User: The target is ExcA from Enterobacteriaceae.

Target sequence: IDSVLIWMLKKDFRSRKLYQVTASMKNSGFFEPHKDCEHYDLARRTYIGFDFSTGIIGVASLYATSSIKRERLFFEAETVESWESVGRELIINLRNTGLTTITITAPNINKAYRDMEIICRTHKNRDENYQHLKSKLTDAGWFINSNY

Starting minibinder sequence: MSKETREAVEKWTEEFANMNEFEQEDWIERKLDAGNLTTDEIMGLAIVIDRYLPIWGKRYDEEIRNQ

Modelled complex:
Amino acid sequence: IDSVLIWMLKKDFRSRKLYQVTASMKNSGFFEPHKDCEHYDLARRTYIGFDFSTGIIGVASLYATSSIKRERLFFEAETVESWESVGRELIINLRNTGLTTITITAPNINKAYRDMEIICRTHKNRDENYQHLKSKLTDAGWFINSNY
Amino acid sequence: MSKETREAVEKWTEEFANMNEFEQEDWIERKLDAGNLTTDEIMGLAIVIDRYLPIWGKRYDEEIRNQ
Repeated sequence: IDSVLIWMLKKDFRSRKLYQVTASMKNSGFFEPHKDCEHYDLARRTYIGFDFSTGIIGVASLYATSSIKRERLFFEAETVESWESVGRELIINLRNTGLTTITITAPNINKAYRDMEIICRTHKNRDENYQHLKSKLTDAGWFINSNY
Repeated sequence: MSKETREAVEKWTEEFANMNEFEQEDWIERKLDAGNLTTDEIMGLAIVIDRYLPIWGKRYDEEIRNQ
């Protein structure tokens, strides 16, 4: 009984923490992915979301072993050099100064792969406030910019 | 709420006063993984988590708004 209670509490804690971070990512109105274009892996405590209207991709990772140094990170689909799925992992290579590689997991990896494919080829609509908000997030270290 | 649950909450809240956010989260994870908690201690841990999660949420929001 106590082991069941511990397991339930652990699962609840991990999911609530990830949802708090991802809610914060969406709170400004800057990043507004449709719920069908969000991918949570609660066991690995990772998230990726695709905002098809703006072409912004948001990732969150709460694990210490993640390649991401911050809990949340944004980048434009234009920054993506390449991507690949291996098992449950989506591996994303960015064309930025650091040549960053991001690895996340998704329960429906095929859908996540297709969402990446679609966002990379979809025309993006960005309003006049976009560059200001992007600049603020870049200064905070939450936005990775392309070299190109 | 039992006396034992209240005592666990008070003890652990005091320990949290000297921890940053990452240390608090790691401490909770380790406590849950150790598996040596009584039922009263499990209930106390749930109360501590409920108290601290909203505080962490506000901090995250402030980071975005103040940028």

Model: Every structure and outcome here reflects how a prediction model sees the interface, and none is a laboratory measurement.

User: The first round is p.Phe22Asp, in the binder's second helix. What happens?

Model: Phe22 only grazes the target's Glu71. With the swap, the design is predicted to bind far better and becomes the current lead. Asp22 forms a salt bridge with target Arg70, as do binder Glu25 and Asp26, while binder Glu21 pairs with target Lys17. Some contacts farther along the binder disappear, including Glu63's bridge to target Arg72. An acid probably suits this positively charged patch better than a little-used aromatic ring.

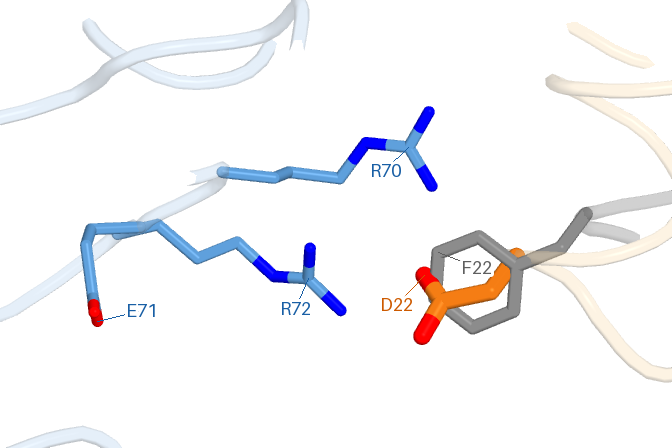
The p.Phe22Asp swap, with the old side chain gray, the new one orange, and target Arg70, Glu71 and Arg72 blue. In every panel, a dashed line is a polar contact in that particular model; the text follows the consensus of the predictions, so the two can differ.

User: What about p.Asp61His, in the third helix?

Model: Asp61 hydrogen-bonds to the target's Ser24. Predicted binding is much weaker with histidine, so aspartate stays. The variant cannot be placed reliably on the target, leaving its contacts unknown. The bulkier ring may be unable to reproduce the small carboxylate's hydrogen bond.

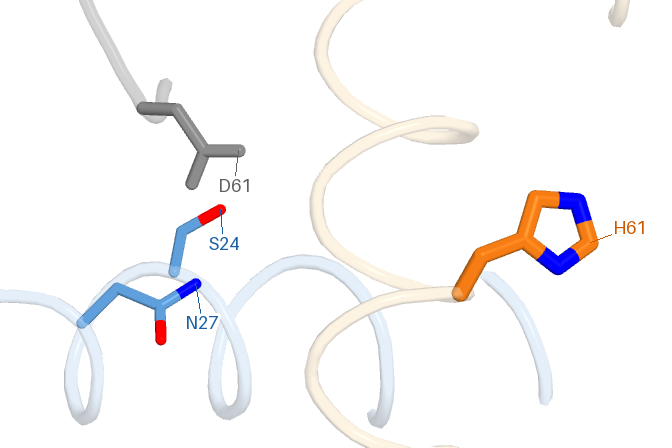
The p.Asp61His variant laid onto the earlier pose, beside target Ser24 and Asn27.

User: How does p.Arg65Lys fare?

Model: Arg65, near the binder's C-terminus, just brushes target Asn27. The variant ranks about the same, and the current lead keeps arginine. Lysine does rest against Asn27, but trading one long, positive side chain for another seems to matter little here.

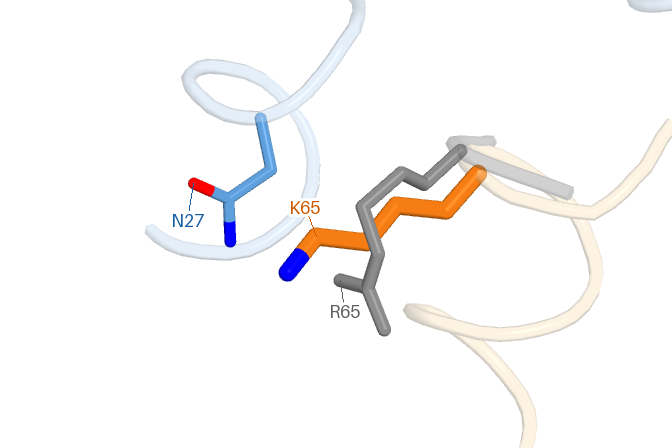
The p.Arg65Lys swap next to target Asn27.

User: And p.Leu32Gly, in the second helix?

Model: Leu32 lies against the target's Leu9 and Lys10. This swap is predicted to weaken binding greatly and is dropped. No dependable bound arrangement emerges. Glycine removes the hydrophobic side chain and also tends to loosen helices, and either effect could be responsible.

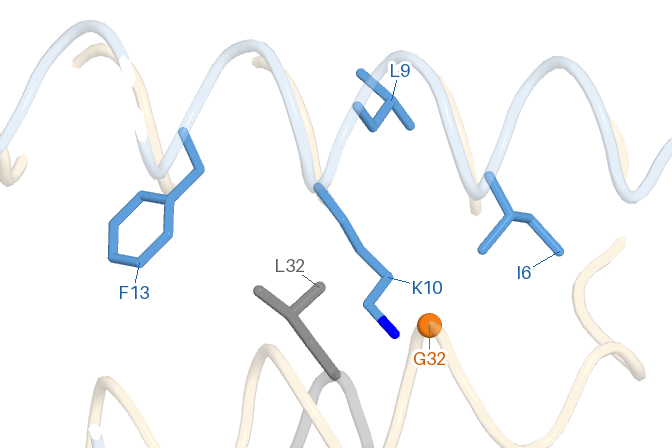
The p.Leu32Gly swap with target Ile6, Leu9, Lys10 and Phe13.

User: What does p.Leu32Gln do at the same position?

Model: It replaces the same leucine, with its contacts to target Leu9 and Lys10. The design ranks far lower, so Leu32 remains. Again the binder's placement is uncertain. Glutamine is comfortable in helices but polar, so the two swaps together suggest that this site needs hydrophobic bulk, beyond simply a stable helix.

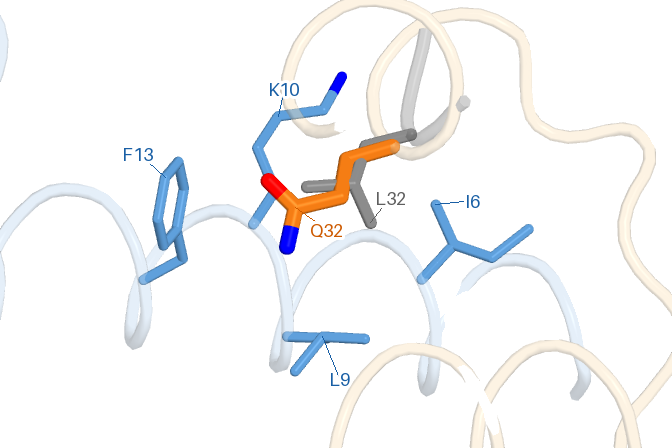
The p.Leu32Gln variant laid onto the earlier pose, with target Ile6, Leu9, Lys10 and Phe13.

User: Next is p.Tyr52Leu, in the third helix. How does it compare?

Model: Tyr52 has no consistent contact with the target. Predicted binding is stronger with leucine, and this variant becomes the current lead. Leu52 does not engage the target either, so the contacts do not explain the gain. Leucine may favor the helix or fit better within the binder's own fold.

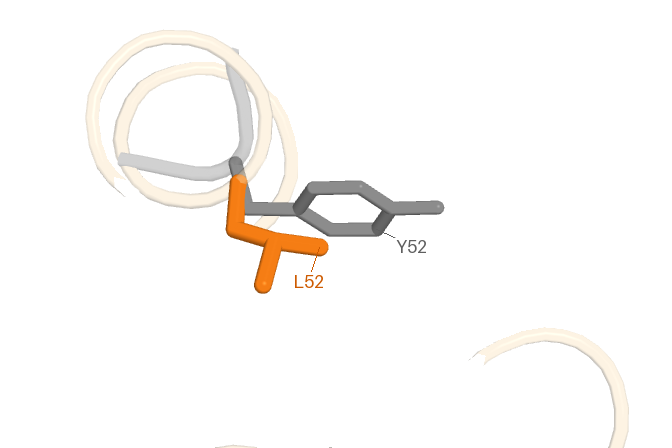
The p.Tyr52Leu swap, with no target residue close enough to draw.

User: What comes of p.Thr13Ala, in the first helix?

Model: Thr13 makes no lasting contact with the target. The alanine variant is predicted to bind far worse and is set aside. It has no trustworthy docked position, and no direct contact accounts for that. Threonine might help hold the binder's helices in their arrangement.

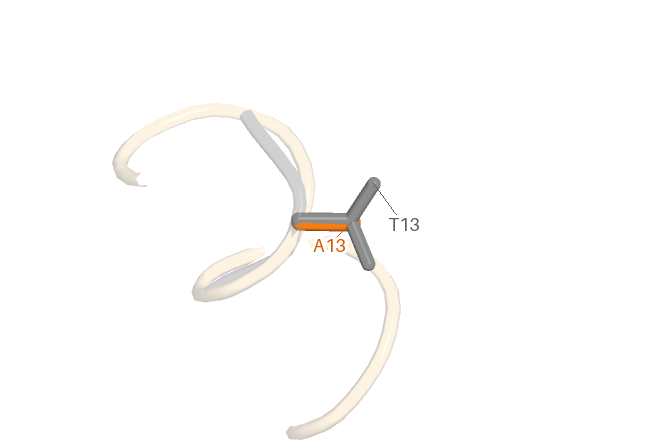
The p.Thr13Ala variant laid onto the earlier pose, with no target residue near enough to show.

User: How about p.Glu25Asp, in the second helix?

Model: Glu25 leans on target Phe13 and forms a salt bridge with target Lys17. Aspartate ranks higher and joins the current lead. It keeps those contacts, packs against Lys17 too, and adds bridges to target Arg45 and Arg70. Elsewhere, binder Glu21 pairs with target Arg72 and the backbone of binder Gly57 hydrogen-bonds to target Gln20, while binder Tyr60 loses its hydrogen bond to Lys17. The shorter side chain probably centers the same negative charge better among the target's basic groups.

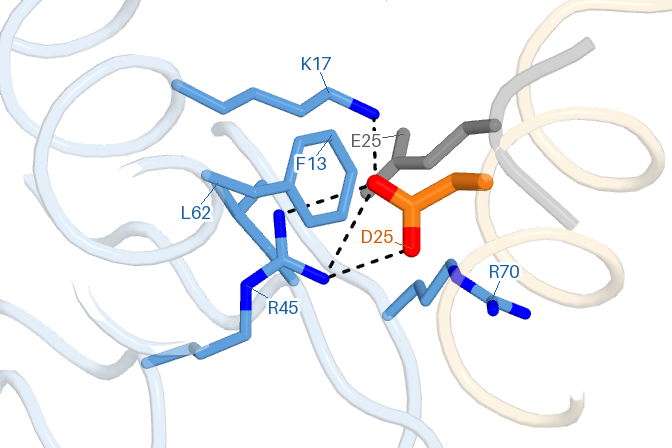
The p.Glu25Asp swap among target Phe13, Lys17, Arg45 and Arg70.

User: What is the effect of p.Trp56Leu, in the third helix?

Model: Trp56 sits against the target's Phe13 and Lys17. Predicted binding is far weaker after the swap, so tryptophan is retained. The binder shifts, and Leu56 meets target Tyr19 and Gln20 instead. Binder Leu53 and Tyr60 find new contacts, but binder Glu21, Asp25 and Asp26 lose their bridges to target Arg72, Arg45 and Arg70, respectively. The broad indole ring plausibly anchors the orientation that lines up those charges.

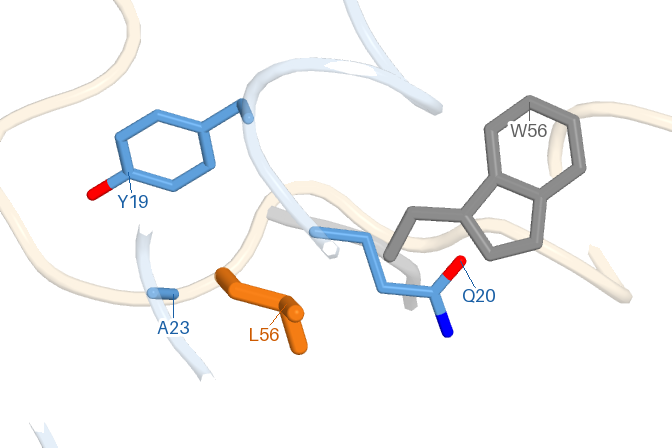
The p.Trp56Leu swap, with the old binder laid onto the new pose beside target Tyr19, Gln20 and Ala23.

User: And p.Trp12Met, in the first helix?

Model: Trp12 has no regular partner on the target. The swap is predicted to strengthen binding and is carried into the current lead. Met12 has no such partner either, and binder Gly57's backbone hydrogen bond to target Gln20 is lost, so the interface offers no explanation. Flexible methionine could fit more easily among the binder's own side chains.

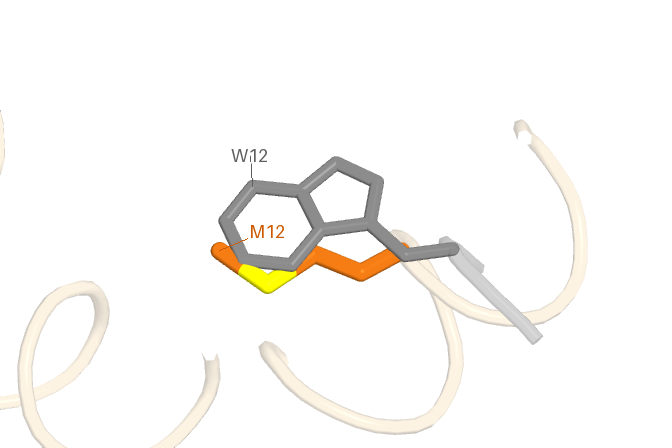
The p.Trp12Met swap, with no target residue within drawing range.

User: Where does p.Asp25Trp land?

Model: Asp25 touches target Phe13 and bridges to target Lys17, Arg45 and Arg70. Tryptophan ranks far lower, and the current lead is unchanged. The prediction settles on no convincing complex. A large neutral ring cannot make those salt bridges, and it probably crowds the site as well.

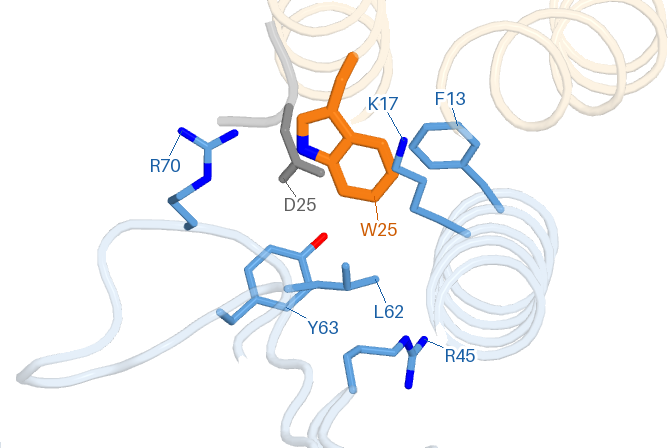
The p.Asp25Trp swap with target Phe13, Lys17, Arg45, Tyr63 and Arg70.

User: What happens with p.Ile64Phe, late in the third helix?

Model: Ile64 nestles among the target's Ser24, Ser28, Leu137 and Trp142. The design is predicted to bind much worse with phenylalanine, which is not kept. Phe64 still reaches Ser28, Leu137 and Trp142 but no longer Ser24, and binder Asp61 loses its hydrogen bond to that serine. The rigid ring may be too large for this spot, nudging the helix away from Ser24.

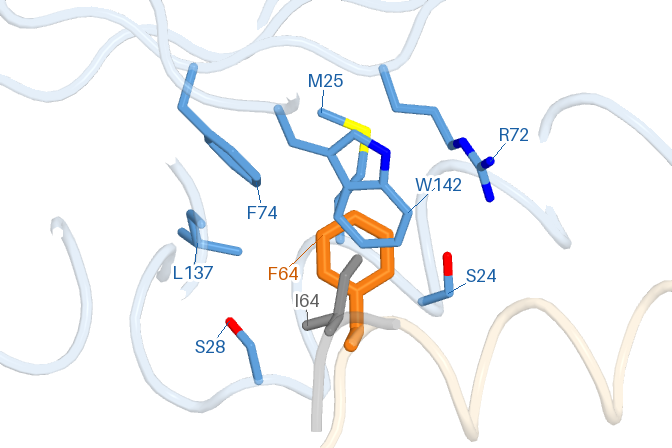
The p.Ile64Phe swap among target Ser24, Ser28, Leu137 and Trp142.

User: How does p.Ile42Leu do, near the start of that helix?

Model: Ile42 contacts target Asp2, Leu5 and Ile6. The swap is predicted to weaken binding sharply, so isoleucine stays. The variant's position is too uncertain to assign contacts. Both residues are hydrophobic and equal in size, which points to shape: isoleucine branches closer to the backbone and may fit this surface in a way leucine cannot.

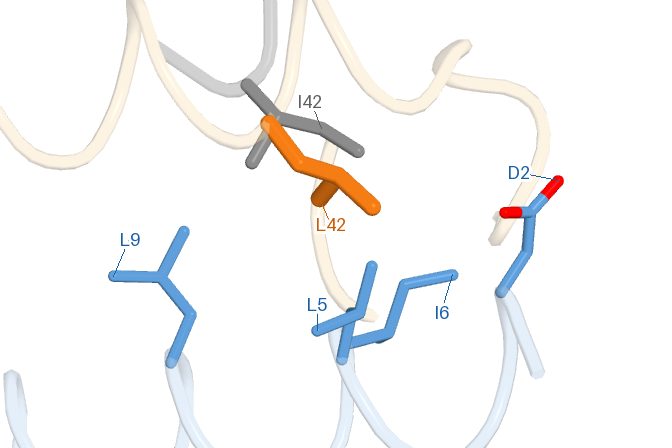
The p.Ile42Leu swap beside target Asp2, Leu5, Ile6 and Leu9.

User: What about p.Ile64Ser?

Model: In the current lead, Ile64 still fits against target Ser24, Ser28, Leu137 and Trp142. Serine ranks much lower and is discarded. It hydrogen-bonds to the backbone of Ser24 but gives up the packing. Binder Tyr60 stops touching Trp142, binder Glu63 loses its hydrogen bond to Trp142, and binder Asp61 loses its own to Ser24. Taken with phenylalanine, this suggests the site prefers a medium-sized hydrophobic side chain.

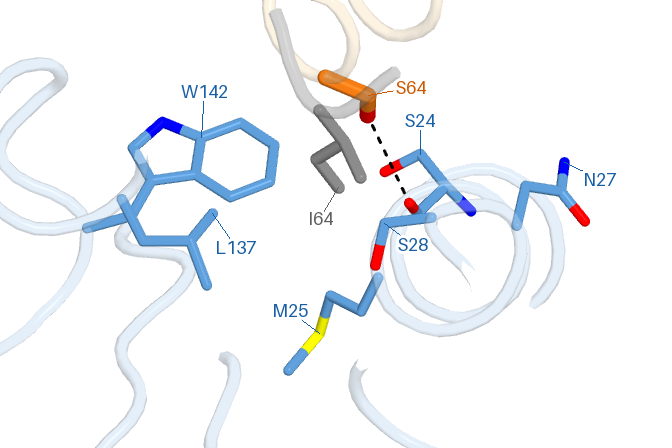
The p.Ile64Ser swap with target Ser24, Ser28, Leu137 and Trp142.

User: What does p.Glu29Trp do in the second helix?

Model: Glu29 rests on target Phe13 and forms salt bridges with target Arg14 and Arg45. Predicted binding is much weaker, so glutamate remains. Trp29 lies against target Lys10, Phe13 and Arg14, but the bridges are gone. Binder Glu21 gains packing against target Lys17, while binder Leu53 loses its backbone hydrogen bond to target Gln20. Added surface contact apparently cannot replace charge pairing here.

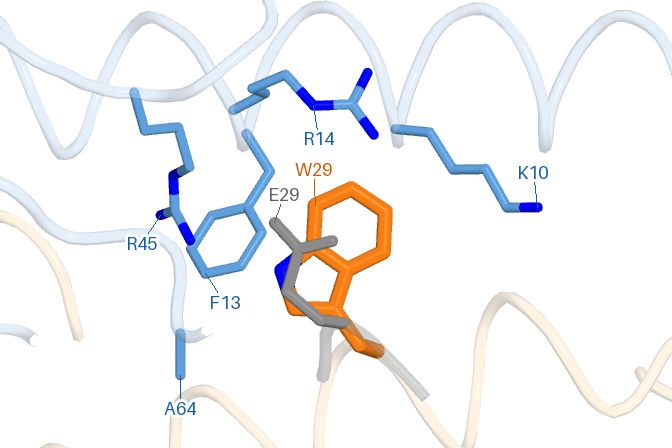
The p.Glu29Trp swap near target Lys10, Phe13, Arg14 and Arg45.

User: And p.Glu21Gln, earlier in that helix?

Model: Glu21 has a salt bridge to target Lys17. The variant is predicted to bind far worse and is not adopted. Gln21 holds no stable contact with the target, binder Asp25 loses target Phe13 and Arg45, and binder Tyr60 loses target Trp142. Other contacts appear, including a bridge from binder Asp33 to target Arg14. Because glutamine is nearly the same size but neutral, the missing charge is the likely cause.

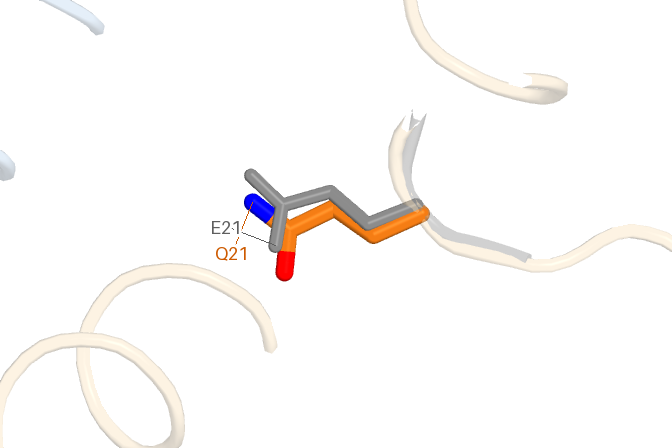
The p.Glu21Gln swap, with the old binder laid onto the new pose and no target residue close enough to draw.

User: How does p.Asp25Arg compare?

Model: Asp25 lies against target Phe13 and pairs with target Lys17, Arg45 and Arg70. With arginine the design ranks far lower, so aspartate stays. No reliable binding mode is found. A long, positive side chain is probably repelled by this basic cluster, which fits the pattern at this position: both acids are accommodated, the shorter is preferred, and bulky residues without negative charge fare poorly.

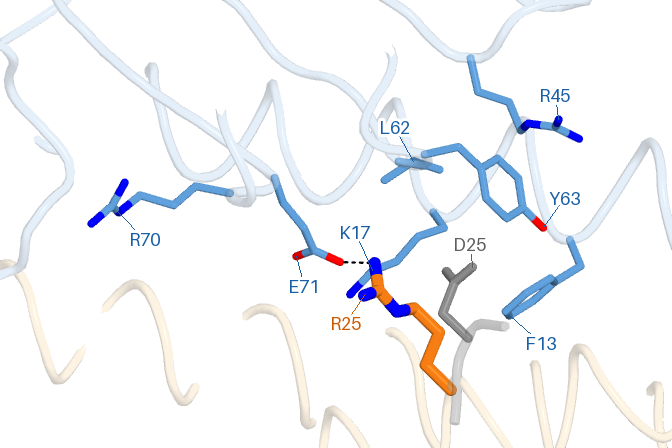
The p.Asp25Arg swap among target Phe13, Lys17, Arg45, Arg70 and Glu71.

User: Which design is best overall?

Model: It is p.Trp12Met/p.Phe22Asp/p.Glu25Asp/p.Tyr52Leu, which is predicted to bind far better than the starting design and has a confidently modelled interface.

Final sequence: MSKETREAVEKMTEEFANMNEDEQDDWIERKLDAGNLTTDEIMGLAIVIDRLLPIWGKRYDEEIRNQ

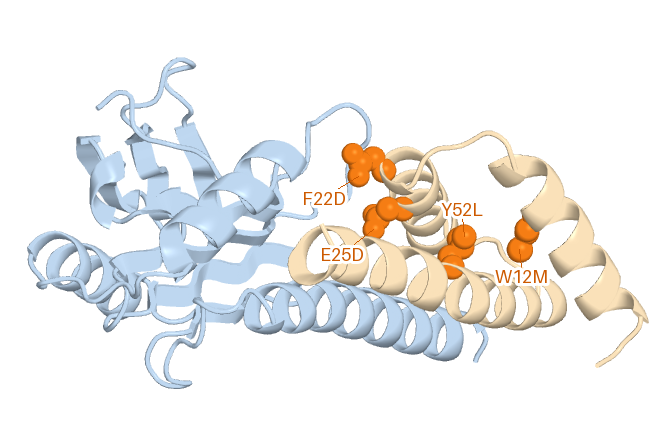
The whole final complex, with the target pale blue, the binder pale orange, and side chains that differ from the start as orange spheres.

User: What does this target want from a binder?

Model: The predictions favor an acidic second helix facing the target's lysines and arginines. On the binder, that means Glu21 for target Lys17, Asp22 beside target Arg70, a short Asp25 among target Lys17, Arg45 and Arg70, and Glu29 for target Arg14 and Arg45.

They also favor closely fitted hydrophobic side chains: binder Leu32 on target Leu9 and Lys10, binder Ile42 on target Leu5 and Ile6, binder Trp56 on target Phe13 and Lys17, and binder Ile64 by target Leu137 and Trp142. Nearby, binder Asp61 supplies a hydrogen bond to target Ser24. Binder Ile28, Leu45, Ala46 and Ile49 also cover the patch around target Leu9 and Phe13, though no round tests them. Away from the interface, the binder's Met12, Thr13 and Leu52 are preferred, possibly for the sake of its fold.

The predictions argue against removing the negative charge at binder positions 21, 25 or 29, putting histidine at 61, or making the hydrophobic anchors smaller or polar. Even a larger ring at 64 or different branching at 42 is strongly disfavored.